A binder for the prolyl-tRNA synthetase associated domain-containing protein of Hyphomicrobiales faces a mixed surface, where hydrophobic side chains lie among lysines and arginines. It must cover the greasy patches without stripping water from charges that it cannot pair. Here a 72-residue minibinder is revised by substitution, each variant being built on the running best. All structures and binding effects are inferred by computation, and none has been observed.

Target sequence: MQHQIRTISVTALCAAPLAKSGPRRLFRQASGTMESRMTAASENPRHDPLTRDDLSAFLGELGIEAPTRDHPPVFTVEESKSLRDAIPGGHTKNLFLKDKKGRHFLLTVGEDAVIDLKTIHGLIGASGRVSFGKPEQMMDYLGVVPGAVTAFGVINDRDGAVTLIFDEELMAHDVINAHPLTNAATTSIRTSDMKRFVEATGHSFNVLNLSSQGAT

Starting binder: MYELVYILEGPAELYDEDIDAIEFLAYLASYADNPIAIEILRGSKDGKYRIEMKLKTIDGEEKLTLYVYKKQ

Folding the sequences together gives this model.
Amino acid sequence: MQHQIRTISVTALCAAPLAKSGPRRLFRQASGTMESRMTAASENPRHDPLTRDDLSAFLGELGIEAPTRDHPPVFTVEESKSLRDAIPGGHTKNLFLKDKKGRHFLLTVGEDAVIDLKTIHGLIGASGRVSFGKPEQMMDYLGVVPGAVTAFGVINDRDGAVTLIFDEELMAHDVINAHPLTNAATTSIRTSDMKRFVEATGHSFNVLNLSSQGAT
Amino acid sequence: MYELVYILEGPAELYDEDIDAIEFLAYLASYADNPIAIEILRGSKDGKYRIEMKLKTIDGEEKLTLYVYKKQ
Repeated sequence: MQHQIRTISVTALCAAPLAKSGPRRLFRQASGTMESRMTAASENPRHDPLTRDDLSAFLGELGIEAPTRDHPPVFTVEESKSLRDAIPGGHTKNLFLKDKKGRHFLLTVGEDAVIDLKTIHGLIGASGRVSFGKPEQMMDYLGVVPGAVTAFGVINDRDGAVTLIFDEELMAHDVINAHPLTNAATTSIRTSDMKRFVEATGHSFNVLNLSSQGAT
Repeated sequence: MYELVYILEGPAELYDEDIDAIEFLAYLASYADNPIAIEILRGSKDGKYRIEMKLKTIDGEEKLTLYVYKKQ
């Protein structure tokens, strides 16, 4: 099970002595550097990100009916699962990647999809093995923070810096569910209307078989 | 004073000497649909969390591991 992610809560336990970990690496990357980058980015002359209301207006101008359900941001796996079980349609998850030439890709797939990061570059036409796109580019290009990443974010990508690709299995649903630029809500949209939205933002609507290795 | 509150694990094939804890948390928050990663990213801006990333062998399998400490 190559991509299974586990979170283990260790409340009330004393910290074990840390093996030869590099506190310099963690300290610089996690606390100081992140805050500094966030401050510098906010003073950049880039446009303010479009909001959920701007997205709603854009969809309305296209005549797209995409109902949105508000919910609190969830902080446990159980809360997340309960929310998803309550909303019909294909639930999306997103992978924001970059290749060796600095090109960025957004892969939108179904919640159960398994993506082989070692080989995906050949499928999507990326140069060399991919790595994760940084939160700074996520905000700069898509106007979202981690946890709110969504195909709707391409409304912010005015220069077409991100190549958006949908998984075939996801797009076999009649309706898919995605965050409307915030993780405090979920928007349901027909897949045919998602195509209309993507093209209206100036992006190509790309569908590939990204998750065939996630054998049923 | 910081107290260990979470251990987050991910696939070892994502380890790269240039990857940092923020990039890994962004992966967990967005792709793995991990709401705890979202909270840690938010709290790290305010110094609420301190994070250490390691490649660890667990049950004979290498895993990318984050040790998350919360400020008391």

## Variant 1: E9I

Binder E9, in strand 1, only grazes target I8. E9I is predicted to impair binding and is set aside. No reliable pose emerges, and so slight an original contact does not explain the loss.

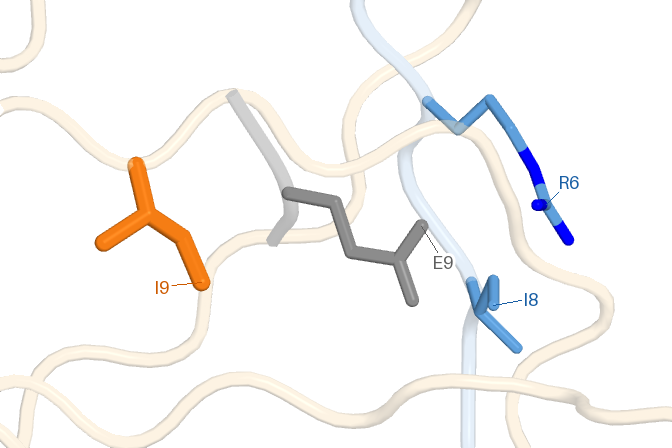
E9I overlaid on the earlier pose near target R6 and I8, with the old side chain gray, the new one orange and target residues blue. The close-ups each come from a single predicted structure, whose polar contacts are dashed; only those that persist from model to model count as bonds in the text.

## Variant 2: V5W

Binder V5, also in strand 1, has no lasting contact with the target. The predicted affinity with V5W trails that of the running best. The complex cannot be placed with confidence; the bulky indole may fit poorly where a small, strand-favoring valine sits.

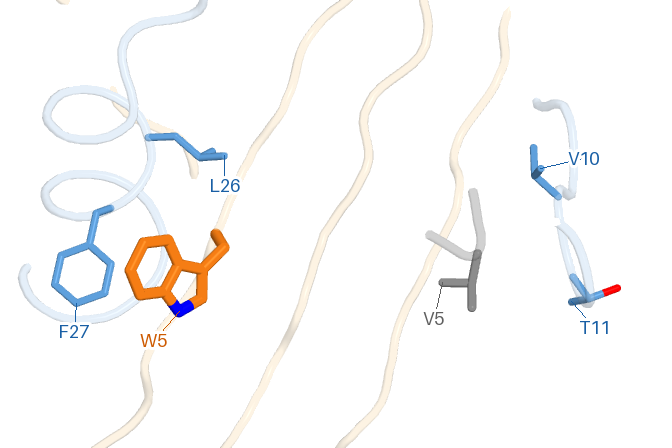
V5W overlaid on the earlier pose, with target V10, T11, L26 and F27.

## Variant 3: Y15M + I19N

Both positions lie in a binder loop, where I19 rests against target F132 and Y15 has no regular partner. In predicted binding, the pair is a step backward. The pose is uncertain, and neither substitution can be blamed individually.

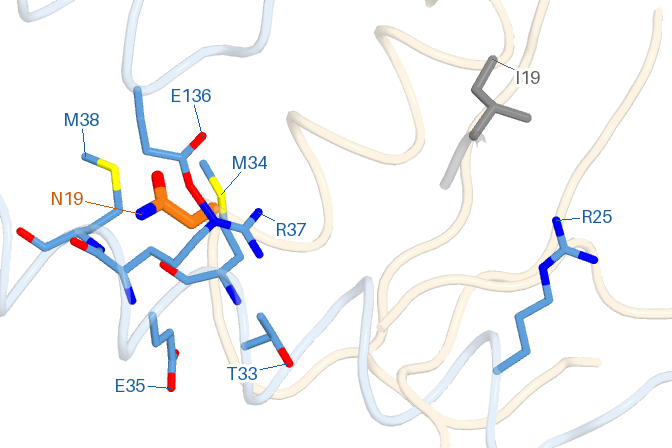
I19N overlaid on the earlier pose, near target M34, R37, M38 and E136.

## Variant 4: E3I

Binder E3, in strand 1, makes no consistent target contact. With E3I, computed binding goes down, and the starting design remains the running best. No dependable pose shows why exchanging this charge for a hydrocarbon is costly.

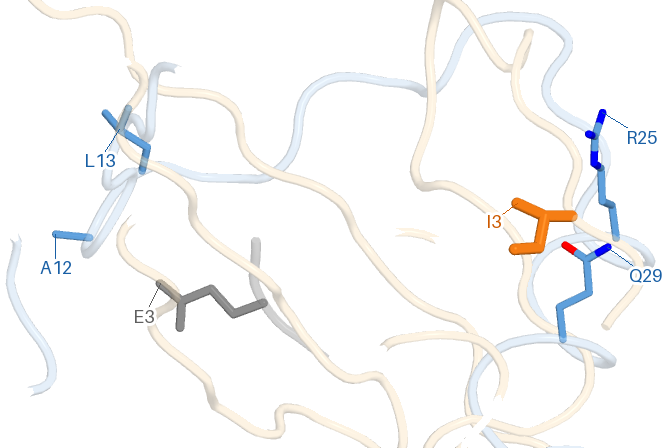
E3I overlaid on the earlier pose, with target A12, L13, R25 and Q29.

## Variant 5: Y6H + T57Q

Binder Y6, in strand 1, brushes target I8, while T57, in strand 2, has no stable contact. The prediction is a large improvement, and both substitutions are carried forward.

The binder adopts a different pose, yet neither H6 nor Q57 steadily touches the target. The benefit is presumably indirect and cannot be assigned to either one.

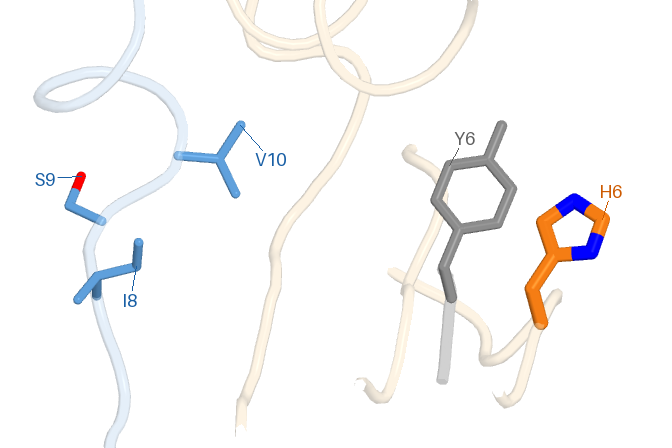
Y6H with target I8, S9 and V10.

## Variant 6: Y31R

Binder Y31, in helix 1, lies against target K93, N94 and L95 and shares a backbone hydrogen bond with N94. The modelled affinity with Y31R falls far below that of the running best.

No convincing pose remains. Arginine probably fails to replace the ring's packing, and it would bring positive charge near target K93.

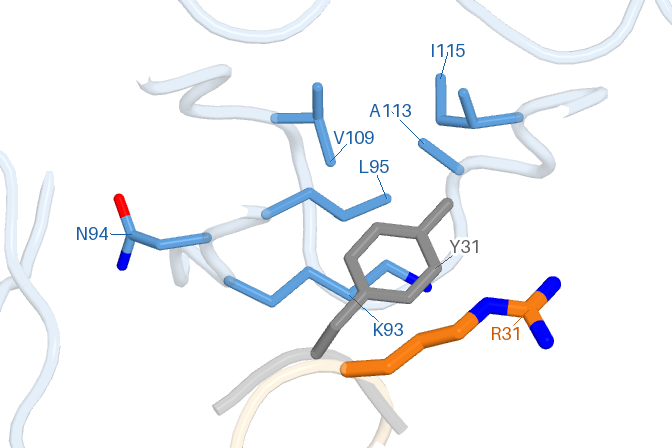
Y31R with target K93, N94, L95 and I115.

## Variant 7: S44L

Binder S44, in helix 2, has no regular target partner. For predicted binding, S44L is a long step backward.

Leucine finds no partner either. The pose shifts, and binder D20 and E23 lose their salt bridges to target R37. That loss may outweigh the relief of moving E23 away from the like charge of target E136.

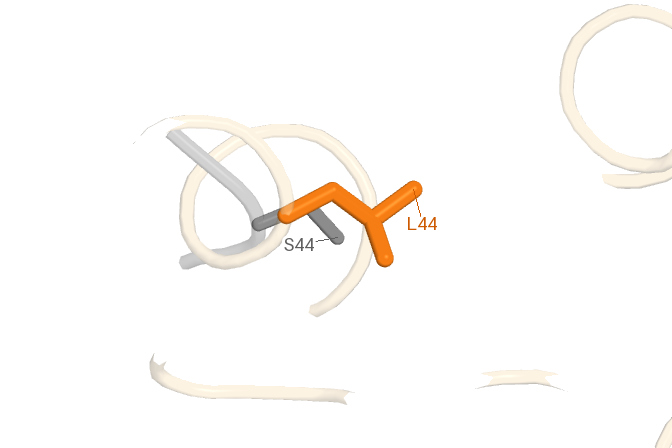
S44L, with the old binder overlaid on the new pose and no target residue close enough to draw.

## Variant 8: D33N + S44L + K56E

Binder loop residue D33 forms a salt bridge with target R84; S44 and strand 2's K56 lack stable contacts. Computed binding drops sharply.

In a shifted pose, N33 hydrogen-bonds to target E111, L44 meets target V10, and E56 remains unengaged. Binder P11 loses its packing and L14 its backbone bond with target F132, and the bridge from binder D20 to target R37 breaks. Neutralizing D33 may contribute, but its effect is not isolated.

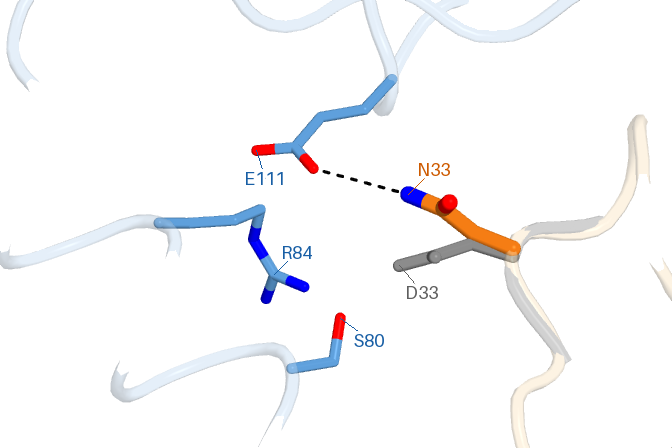
D33N with target S80, R84 and E111.

## Variant 9: K54F

Binder K54, in strand 2, does not consistently reach the target. K54F is predicted to be a large impairment.

The ring settles against target I5 and T7, the pose shifts, and binder D16 gains a hydrogen bond to target S131. These added contacts do not explain the decline, although the ring may favor a poorer overall placement.

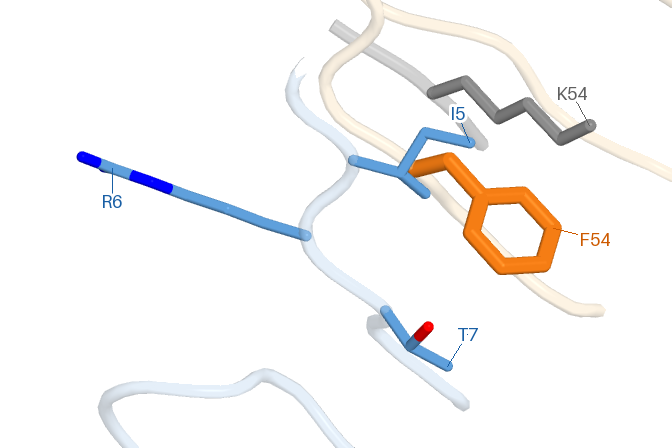
K54F with target I5, R6 and T7.

## Variant 10: D18L

Binder loop residue D18 makes a backbone hydrogen bond to target K134. The expected affinity with D18L lags far behind that of the running best.

The pose becomes uncertain. Aspartate plausibly supports the loop's shape and suits the nearby target lysine better than a hydrocarbon does.

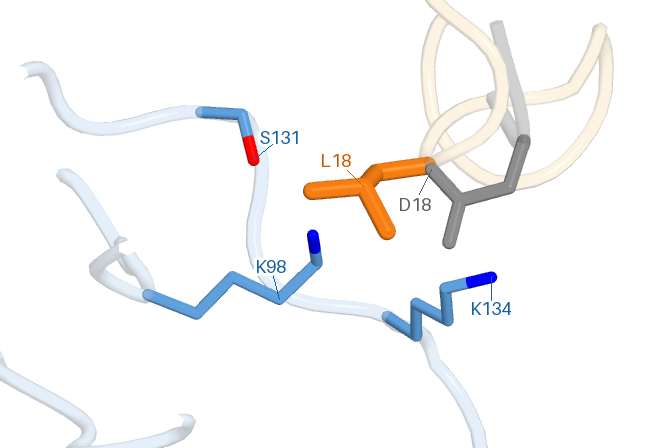
D18L overlaid on the earlier pose, with target K98, S131 and K134.

## Variant 11: Y15A + I38T + L55T

Binder Y15 skims target F132, I38 in helix 2 rests on target G147, and L55 in strand 2 has no lasting contact. In modelled binding this is a major setback, so variant 5 remains the running best.

T38 still meets G147, while A15 and T55 are unengaged. The shifted pose adds salt bridges to target K118, R129 and K134, but removes binder P11 from target L117 and F132, and binder E13 from K118. The new ion pairs apparently fail to make up for lost packing.

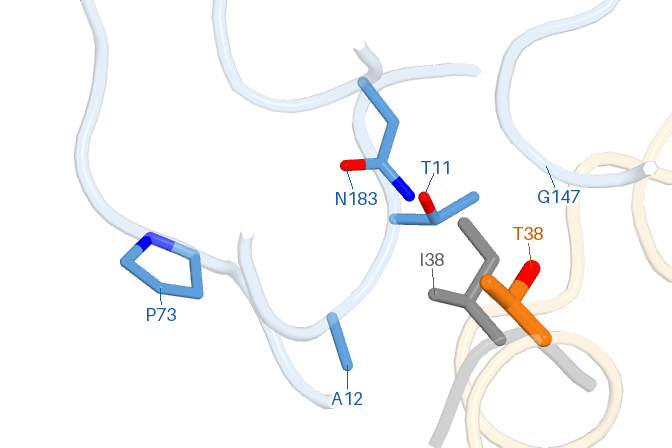
I38T with target P73, G147 and N183.

## Variant 12: I19N

Binder I19 lies against target F132. With I19N alone, predicted binding goes up, giving a new running best.

N19 touches the same ring, so the contacts leave the gain unexplained; a polar side chain may better suit this loop. Variant 3 differs in also carrying Y15M and in lacking Y6H + T57Q, and either difference could matter.

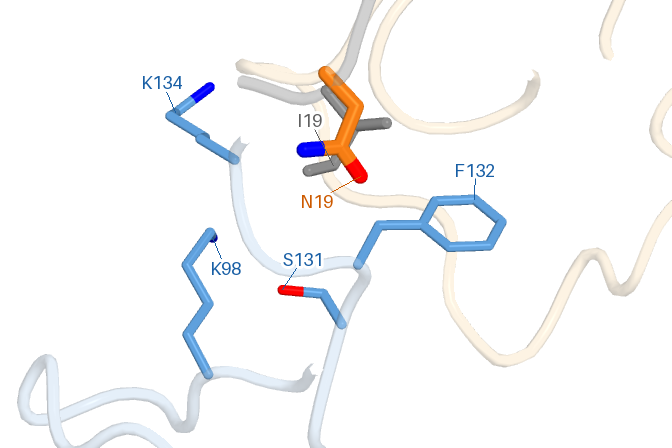
I19N, with the old binder overlaid on the new pose, near target K98, S131, F132 and K134.

## Variant 13: A26F

Binder A26, in helix 1, sets its methyl group against target P146. The model points to impaired binding with A26F.

The ring reaches target M34, M38 and P135 as well, and binder F24 gains contact with target F132. However, binder I22 loses M38 and P135, and binder S30 loses its backbone bond to target N94. The larger side chain seems to displace a useful neighbor.

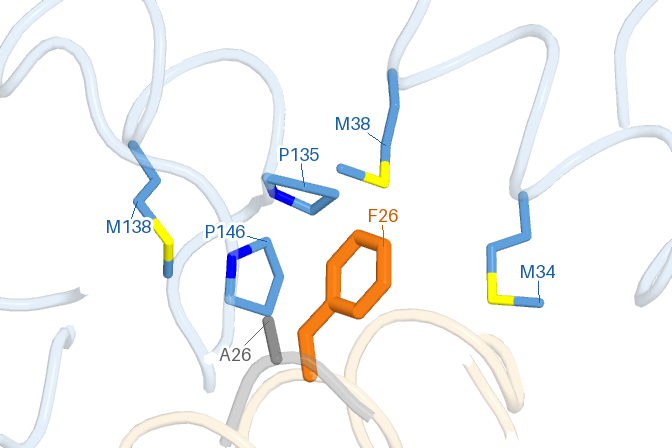
A26F with target M34, M38, P135 and P146.

## Variant 14: E9Y + S44L + K54F

In the running best, binder E9 has no steady partner, S44 grazes target M34 and E35, and K54 grazes target I8. The predicted affinity of this combination exceeds that of the running best, and all three substitutions are kept.

The pose shifts, seating L44 on target M34 and F54 along target P23, R24 and R25; Y9 stays unengaged. Binder E13 gains a salt bridge to target K118, and binder Y15 and D20 meet target L26 and F27, respectively, while binder I51 leaves M34. S44L and K54F each fare badly alone on an earlier design, so their value probably depends on the pose and the accompanying substitutions.

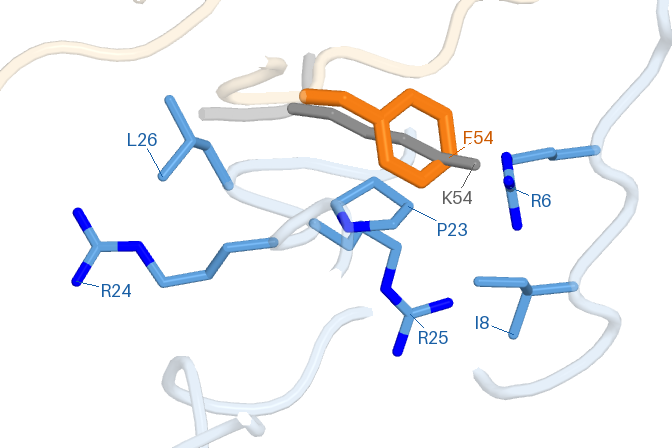
K54F with target P23, R24, R25 and L26.

## Variant 15: N19D + E52M + F54W

Binder N19 touches target F132. In strand 2, E52 packs and forms a salt bridge with target R28, and F54 covers target P23 through R25. In computed binding, the trio is a step backward.

D19 pairs with target K134, and W54 adds target I8, but M52 makes only glancing contacts. Binder D16 also leaves target S131, and binder D18 loses its backbone bond to K134. Both the missing R28 bridge and the disturbed loop are plausible causes.

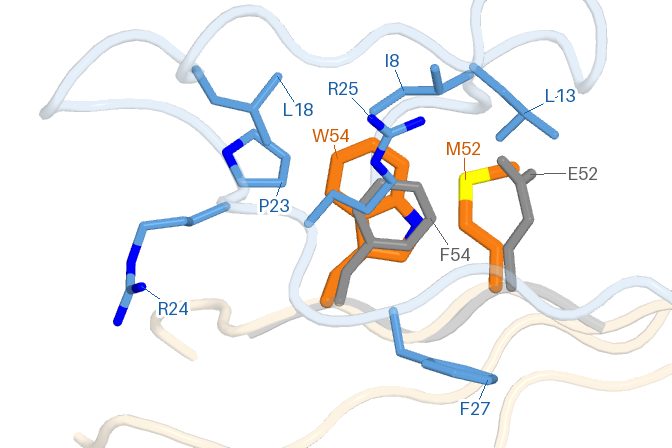
F54W and E52M with target I8, P23, R24, R25 and F27.

## Variant 16: L14Y + E23D + A26V

Binder loop residue L14 nestles among target L97, L117, V130, S131 and F132, bonding backbone to backbone with F132. In helix 1, E23 bridges target R37 and K134 and lies against F132 and P135, near E136; binder A26 touches target P146. Predicted binding is far down, and the variant is rejected.

In the shifted pose, Y14 retains only L117 and F132, D23 loses R37 and P135, and V26 adds P135. Binder Y31 gains a hydrogen bond to target A113, but binder P11's packing and E13's salt bridge disappear. Tyrosine may be too large and aspartate too short, though their effects cannot be separated.

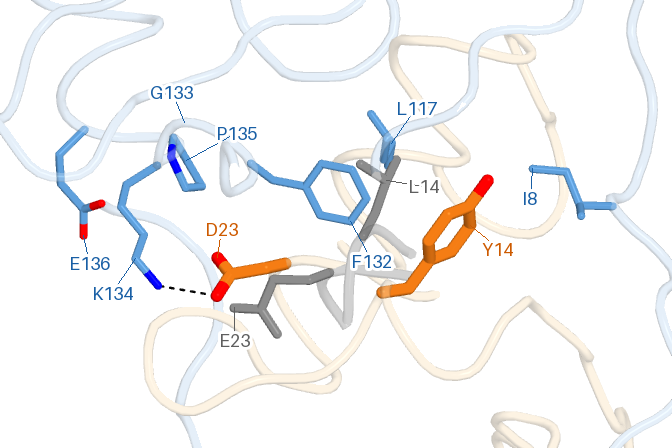
E23D and L14Y with target L117, F132, K134, P135 and E136.

## What the target favors

The best design is variant 14, predicted to bind far better than the start. It carries Y6H + E9Y + I19N + S44L + K54F + T57Q.

Final binder: MYELVHILYGPAELYDEDNDAIEFLAYLASYADNPIAIEILRGLKDGKYRIEMFLKQIDGEEKLTLYVYKKQ

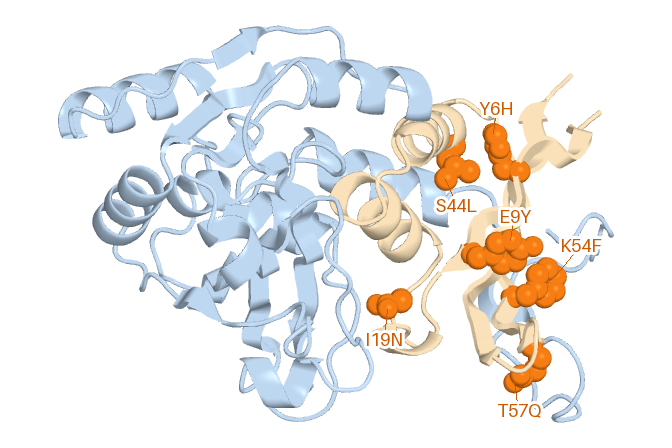
The final complex, with the target pale blue, the binder pale orange and side chains that differ from the start as orange spheres.

The predictions favor hydrophobic cover for target L95, L117 and F132, supplied by binder P11, L14, F24, Y27 and Y31. Position 31 does better as tyrosine than arginine, and position 26 as a small alanine. Around this patch, acidic binder side chains answer the target's positive charges: E13 meets K118, D16 and D18 meet K98, D20 and E23 meet R37, D33 meets R84, and E52 meets R28. In the loop, single substitutions support aspartate at 18 and asparagine at 19.

Binder strand 2 extends the interface through backbone hydrogen bonds from I51, M53 and L55. F54 and helix 2's L44 add hydrophobic packing, but are favored only in the combination that includes Y9. H6 and Q57 are favored as a pair despite lacking steady contacts.

The predictions argue against crowding position 26, removing paired acids, and introducing isolated hydrophobic residues at positions that lack a target partner. Added contacts appear useful only when the established packing and charge pairs largely survive.